# Side chains at a HypA minibinder interface

The target was hydrogenase maturation factor HypA from Bacteroidota: MHELSIASALSETVLETGLKGNLVKITRVNIAIGQLAQIVPEIFEFAFRECVRDTIASDAELDIEIINTRLKCRNCLSEFEMPDDSWGCMKCSSTELDIINGKELFVKSIEGEEDGNKNNEEYSRQEPEQG

The starting design was a 74-residue minibinder: KRKKINLFSFIRFHDDVIYMATIYHLGDDEITEEEEERMEKKGRRFLRELVENGGEPIIDDDDGFIFYAYYRRQ

In silico complex, binder last:
Amino acid sequence: MHELSIASALSETVLETGLKGNLVKITRVNIAIGQLAQIVPEIFEFAFRECVRDTIASDAELDIEIINTRLKCRNCLSEFEMPDDSWGCMKCSSTELDIINGKELFVKSIEGEEDGNKNNEEYSRQEPEQG
Amino acid sequence: KRKKINLFSFIRFHDDVIYMATIYHLGDDEITEEEEERMEKKGRRFLRELVENGGEPIIDDDDGFIFYAYYRRQ
Repeated sequence: MHELSIASALSETVLETGLKGNLVKITRVNIAIGQLAQIVPEIFEFAFRECVRDTIASDAELDIEIINTRLKCRNCLSEFEMPDDSWGCMKCSSTELDIINGKELFVKSIEGEEDGNKNNEEYSRQEPEQG
Repeated sequence: KRKKINLFSFIRFHDDVIYMATIYHLGDDEITEEEEERMEKKGRRFLRELVENGGEPIIDDDDGFIFYAYYRRQ
């Protein structure tokens, strides 16, 4: 099930980003899902919640936006956003279309809470030393 | 205290492979709407290139942002 695989990969990135950003709790994850990503939002959300159980993101809200498909005609090379239920190029009516946007899930941002007790926190842009 | 972190992570599933492009913002300044749009377009371009090039990792540094693009198997 690809929703679970995608949720797994995303959860790792979300958790890593939150920890690097000094969050002790992640409360919201803002997501856009392409119309053609073949991701059912409810299934993805369930999979994501399972992936983040017992983590700082376990109670995070998912704010999901569905975004339009962008197409490129193979015949005339026009690019356009797919209107409602359209099957042909807006310029030449060809049905030979490539999907150039709309097949991805996109995470825009995360929101969370920092630990308010750190008074001596030193900013670090250093990459972790790899063992 | 509450904090928002801009994270631009694009994920595409193709041929049983997960392709991912993640963009980190360097620094504490807020990013503008123009920067958000530019990062979104660049992330999508890198993801497309990763899929087309057979999954070779991409690392790039652009105007205070670091880009990582890579793949992983299911």

The site combined a helical face of HypA, running from H2 to G21, with a mostly extended stretch from I99 to E114. The binder's first two strands paired with that stretch through backbone hydrogen bonds. Side chains from its sheet rested on the target's helix, while its own helix lay beside target N101, E104 and F106.

All structures and effects described here were computationally predicted, with no experimental measurement. Each variant was made from the working design, meaning the best one so far, and compared with it.

## The paired strands and their flanks

The first variant was I5T+R44E. Binder I5, in the first strand, nestled against target L23 and I110 and shared a backbone hydrogen bond with I110. R44, on the binder's helix, hydrogen-bonded to target N101 and formed a salt bridge with E104. Predicted affinity fell, and the binder could not be placed reliably on the target. Threonine probably suited the greasy patch less well, and glutamate may have repelled target E104, but the two effects could not be separated.

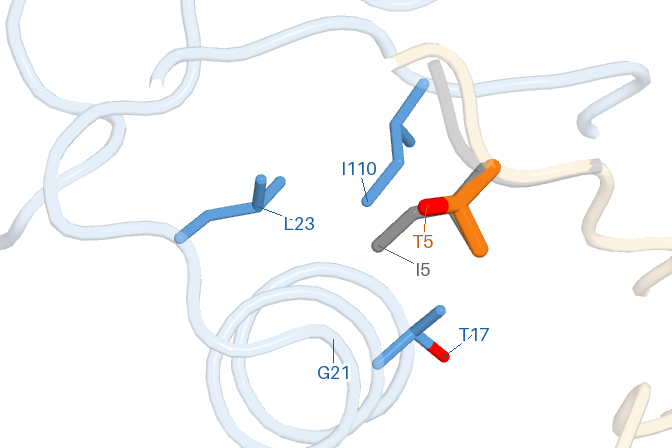
I5T near target T17, G21, L23 and I110, with the old side chain gray, the new one orange and target residues blue. Each close-up shows one of several predicted models, with close polar atoms joined by dashes; the discussion ignores those that don't recur across predictions.

Y68K replaced a tyrosine in the binder's fifth strand that had no consistent contact with HypA. Predicted affinity stayed about level, and the change was not kept. The lysine formed a salt bridge with target E16 but also sat near the positive K20, so attraction and repulsion may have cancelled. Elsewhere, binder F13 lost touch with target I6, as did binder E40 with target F106.

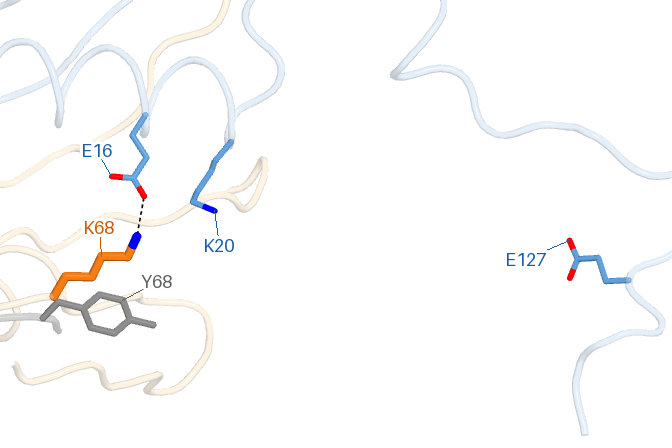
Y68K with target E16, K20 and E127.

R2N+Y24N altered two peripheral residues: binder R2 grazed target G112 and E113, and binder Y24, in the third strand, brushed target E16 and T17. By the model, this variant was about as likely to bind as the start, which remained the working design. Binder N2 kept the same faint contacts and N24 made no lasting ones, suggesting that neither position contributed much in this setting.

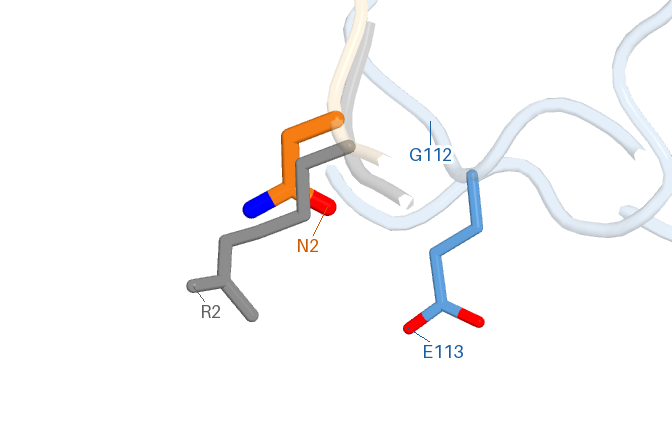
R2N beside target G112 and E113.

Next came S9A+I23F. Binder S9, in the second strand, lay against target V107 and paired with its backbone, whereas binder I23 had no regular partner on the target. Predicted affinity hardly moved, and neither change was carried forward. The alanine lost the packing but kept the hydrogen bond, as one would expect of a bond between main-chain atoms. The new phenylalanine stayed out of the interface.

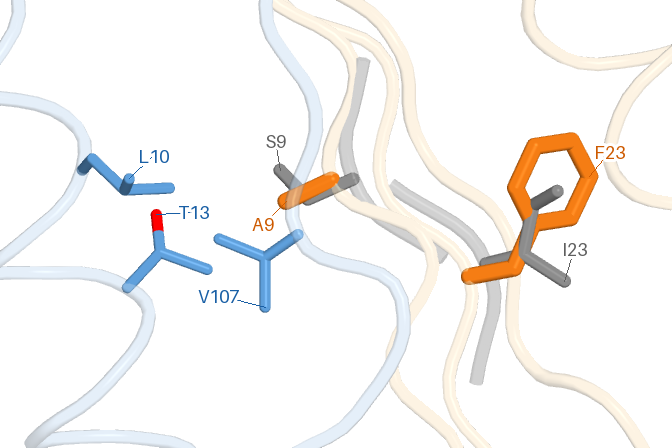
S9A+I23F, shown with target L10, T13 and V107.

L47F put an aromatic ring on the binder's helix, where leucine had leaned on target E104. Predicted affinity rose, and this became the working design. F47 touched the same glutamate, perhaps covering the carbon portion of its side chain more fully. Contacts also shifted farther away: binder I5 reached target T17, while binder L7 traded target T13, T17 and a backbone bond to K108 for contact with S109 and I110. Some of the gain may have come from this resettling.

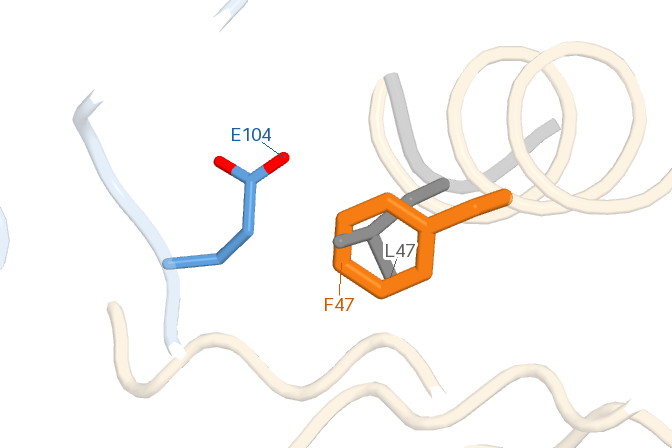
L47F next to target E104.

L7D+F10T changed two hydrophobic residues in the binder's second strand. L7 had sat against target V107, S109 and I110, and binder F10 against target F106. The variant was far less likely to bind, by the model, and no dependable arrangement of the complex emerged. Burying an aspartate is costly, and threonine cannot replace a broad contact between rings, so either change could have been responsible.

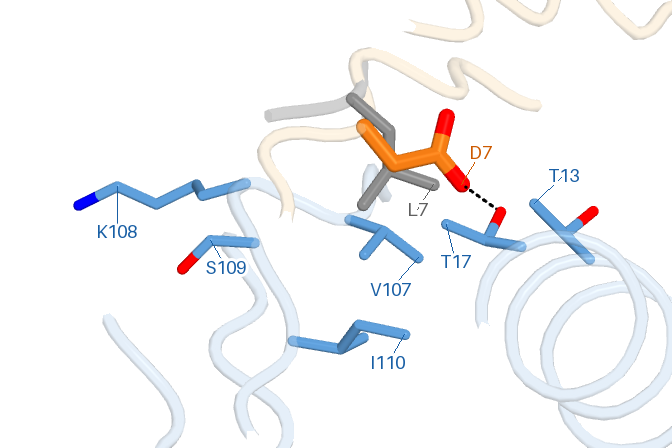
L7D among target T13, T17 and V107 through I110.

## Across the binder's sheet

R72A removed a fifth-strand arginine that formed a salt bridge with E12 on the target's helix. Predicted affinity dropped. Alanine made no sustained contact with the target and the other contacts held, which pointed to the missing charge pair as the cause.

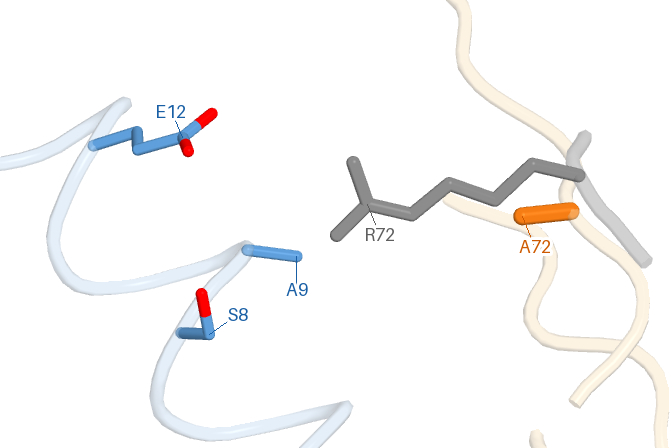
R72A opposite target S8, A9 and E12.

In F13L+G43A, the first change affected a second-strand residue resting on target H2 and I6, and the second a glycine in the binder's helix with no persistent target contact. The model made this variant more likely to bind, and both changes entered the working design. Leucine kept the same partners and alanine gained none. Binder F10 now reached target E104, and binder R48 hydrogen-bonded to the backbone of target I100. Alanine generally steadies a helix better than glycine does, which may have helped, although neither change was tested alone.

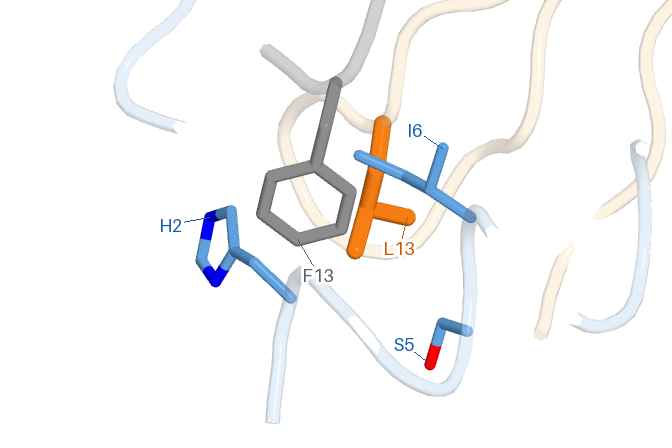
F13L beside target H2, S5 and I6.

F8W+R72D enlarged a second-strand ring that lay against target F106 and K108, and reversed the binder charge paired with target E12. Predicted affinity fell sharply. The tryptophan only skimmed target V107, the aspartate found no partner, and binder R48 lost its bond to target I100. Losing the arginine had already proved costly by itself. A poorly fitting ring or repulsion from target E12 could have added to that cost.

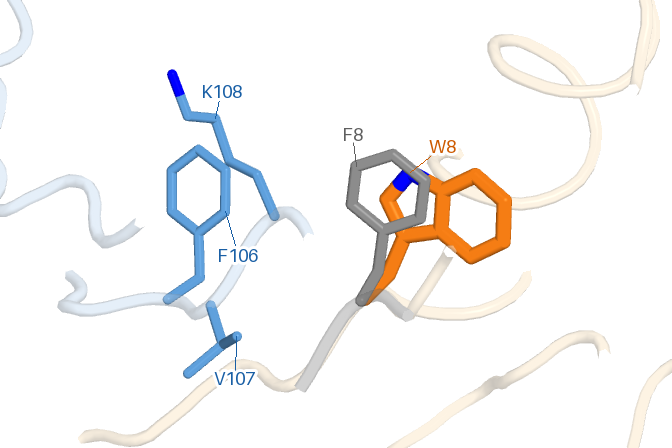
F8W with target F106, V107 and K108.

T22H swapped a small third-strand residue that touched target T13 for a histidine. This left the binder much less likely to bind, by the model. Histidine still met T13, but binder F8, M20 and Y24 lost their respective contacts with target F106, T13 and T17. Although binder L7 gained a backbone bond to target K108, the bulkier ring probably kept the sheet from seating closely.

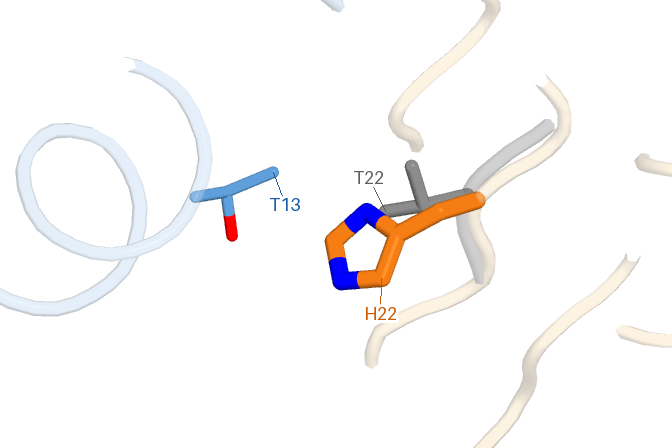
T22H against target T13.

S9R+L13F placed arginine where binder S9 paired with the backbone of target V107, and restored phenylalanine where binder L13 touched target H2 and I6. Predicted affinity plunged, with no trustworthy bound structure to inspect. Phenylalanine had fitted at position 13 in earlier designs, so arginine was the likelier culprit. A position that accepted serine and alanine may have lacked room for a long, charged side chain.

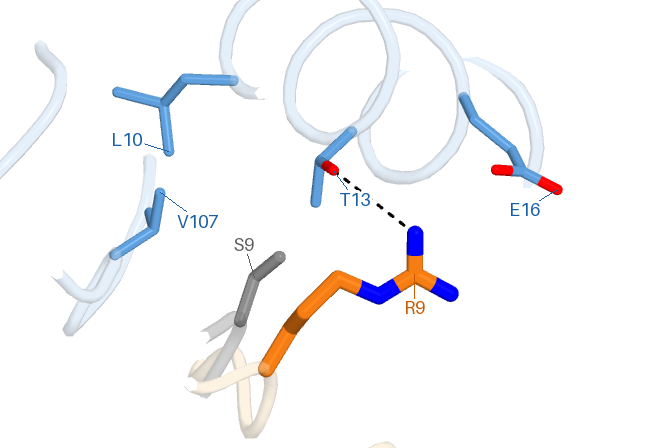
S9R near target L10, T13, E16 and V107.

K1N changed the binder's first residue, whose backbone hydrogen-bonded to that of target E114. Predicted affinity was essentially unchanged, and the working design kept its lysine. Asparagine made the same bond, which apparently depended little on the side chain.

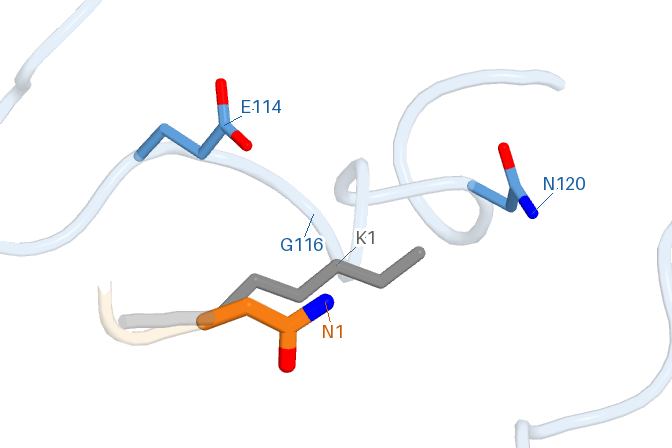
K1N with target E114, G116 and N120.

## The K103–E104 patch and the target's helical face

M20I+R48S involved both sides of the interface. M20, in the binder's third strand, lay across target A9 and T13. R48, on the binder's helix, bonded to the backbone of target I100 and formed a salt bridge with E104. A large fall in predicted affinity followed. The shorter, branched isoleucine reached only target A9, serine made no stable contact, and binder L13 lost target I6. Reduced reach at either changed position may have been to blame.

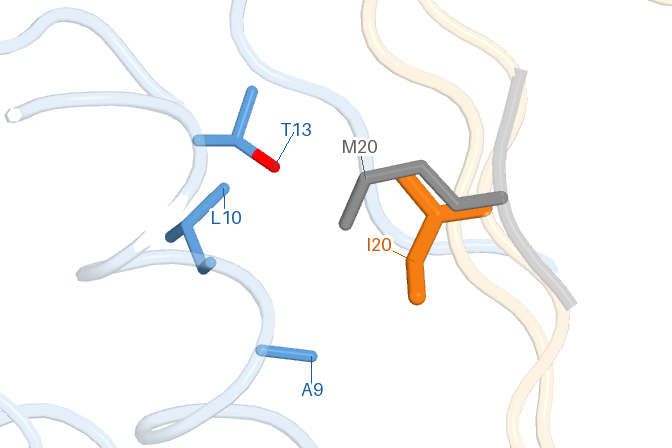
M20I facing target A9, L10 and T13.

R12K+L13F changed neighbors in the binder's second strand. R12 had formed a salt bridge with target E104 while pressing against the like-charged K103, and binder L13 had touched target H2 and I6. Predicted affinity rose, and the pair was carried forward. Binder K12 only grazed target I6, while binder F13 covered target H2, S5 and I6. Target K103 now formed a salt bridge with binder E52, though it also lay against the positive binder R48. Removing R12 may have freed K103 for a better partner, and the ring may have added useful packing, but the credit could not be divided.

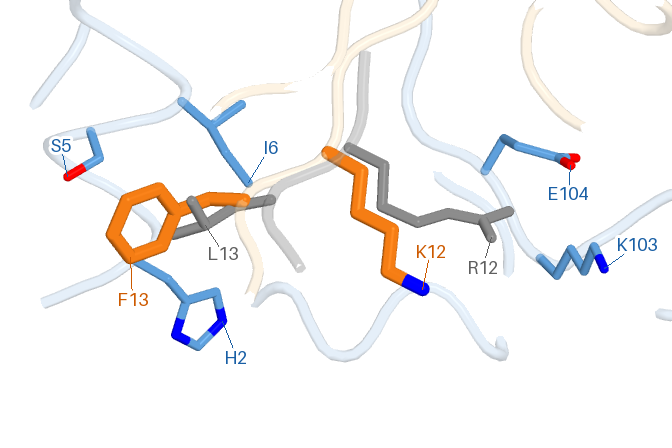
R12K+L13F with target H2, S5, I6, K103 and E104.

F10I+Y24V replaced two binder rings with branched side chains. F10 had rested on target E104 and F106, while binder Y24 by now touched target T17 and hydrogen-bonded to K20. By the model, binding became far less likely. Isoleucine kept both partners, and valine kept T17 but lost the hydrogen bond. Nearby, binder L7, F8 and I11 lost contact with target T17, K108 and I6, respectively. Since Y24N had been tolerated earlier, the smaller surface at position 10 was a plausible cause, though the tyrosine may have grown more important since then.

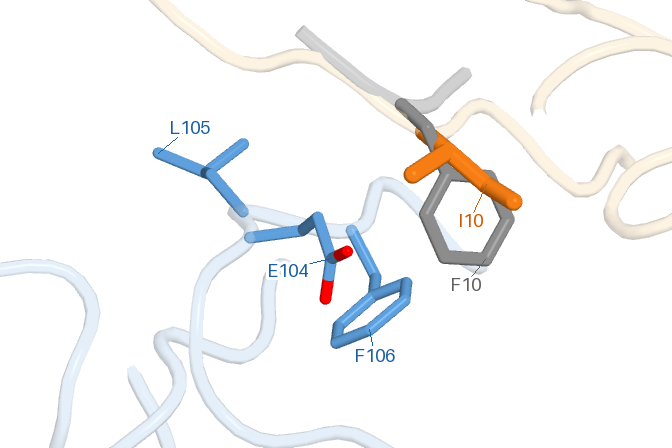
F10I beside target E104, L105 and F106.

R48N shortened a binder arginine that now bonded to the backbones of target I99 and I100, lay against K103 and paired with E104. Predicted affinity went down. Asparagine scarcely reached E104, and the salt bridges from binder E52 to target K103 and from binder K1 to target E114 disappeared. Polarity alone seemed insufficient here, since arginine's length and charge let it engage backbone oxygens and an acid at once.

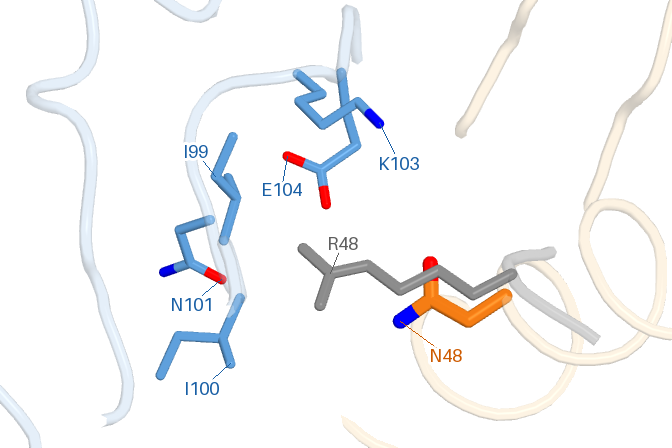
R48N near target I99, I100, N101, K103 and E104.

I18A trimmed a third-strand residue that sat on target S5 and A9. Predicted affinity fell steeply, and the binder's position on the target became uncertain. Both target residues are small, so the binder probably had to supply the bulk that filled the space between sheet and helix.

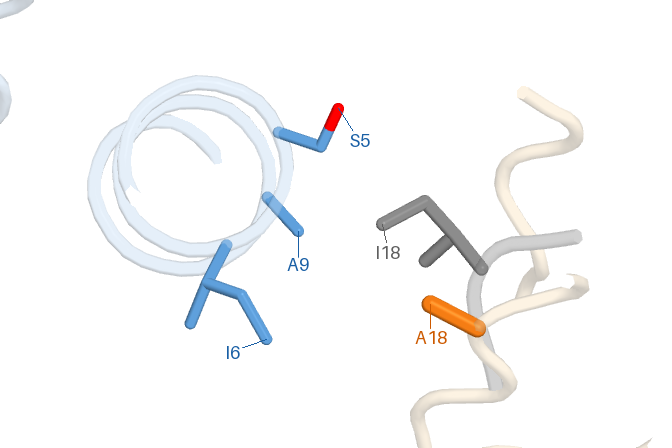
I18A opposite target S5, I6 and A9.

Y24K+R48S replaced the binder tyrosine that met target T17 and K20, along with the arginine that engaged target I99, I100, K103 and E104. The model rated this variant much less likely to bind. The lysine formed a salt bridge with target E16 in place of the tyrosine's contacts, serine held on to nothing, and binder E52 lost target K103. As with the other replacements of R48, losing its network probably mattered, although the lysine's share was unknown.

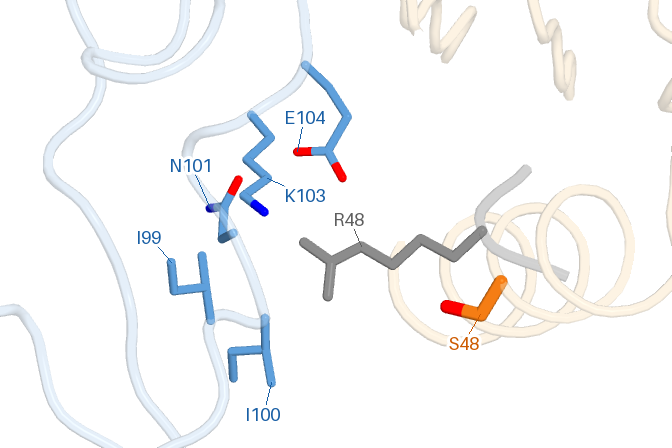
R48S with target I99, I100, N101, K103 and E104.

## The interface as a whole

The best design carried R12K+G43A+L47F relative to the start, with position 13 back at phenylalanine. Its predicted affinity was far higher than the starting design's, and its interface was modelled with confidence.

Its sequence was: KRKKINLFSFIKFHDDVIYMATIYHLGDDEITEEEEERMEKKARRFFRELVENGGEPIIDDDDGFIFYAYYRRQ

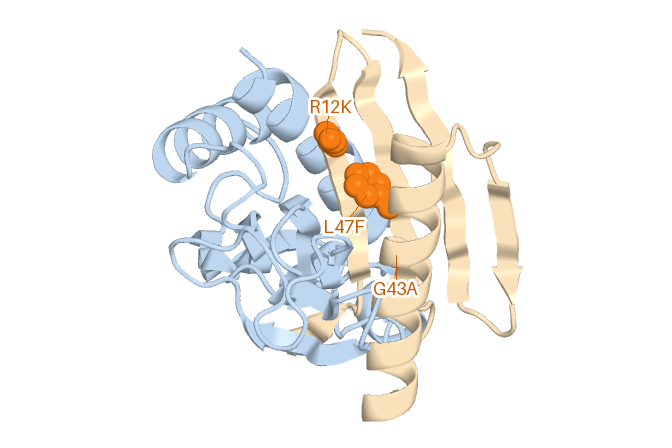
The final complex, with the target pale blue, the binder pale orange and side chains that differ from the start as orange spheres.

The predictions favored a binder that paired its backbone with target L105 through E114 and surrounded that pairing with hydrophobic side chains: aliphatic ones at binder positions 5, 7 and 11, and phenylalanines at 8 and 10 against target F106. Support for these came from contacts and paired changes. Facing the target's helix, single changes argued for hydrophobic bulk at binder position 18, a compact residue at 22 and arginine at 72 opposite target E12, with binder F13 and M20 completing the surface.

On the binder's helix, the predictions favored phenylalanine at 47 and arginine at 48 beside target E104, with binder E52 available to target K103. Alanine at 43 and lysine at 12 each helped only as far as could be judged from a pair of changes. Binder positions 1, 2, 23 and 68 tolerated the substitutions tried, and a new salt bridge to target E16 brought no predicted gain in either variant that made one. The changes to avoid, by the model, were shortening binder I18, R48 or R72 and enlarging T22, and probably also placing a charge at position 7 or a long side chain at position 9.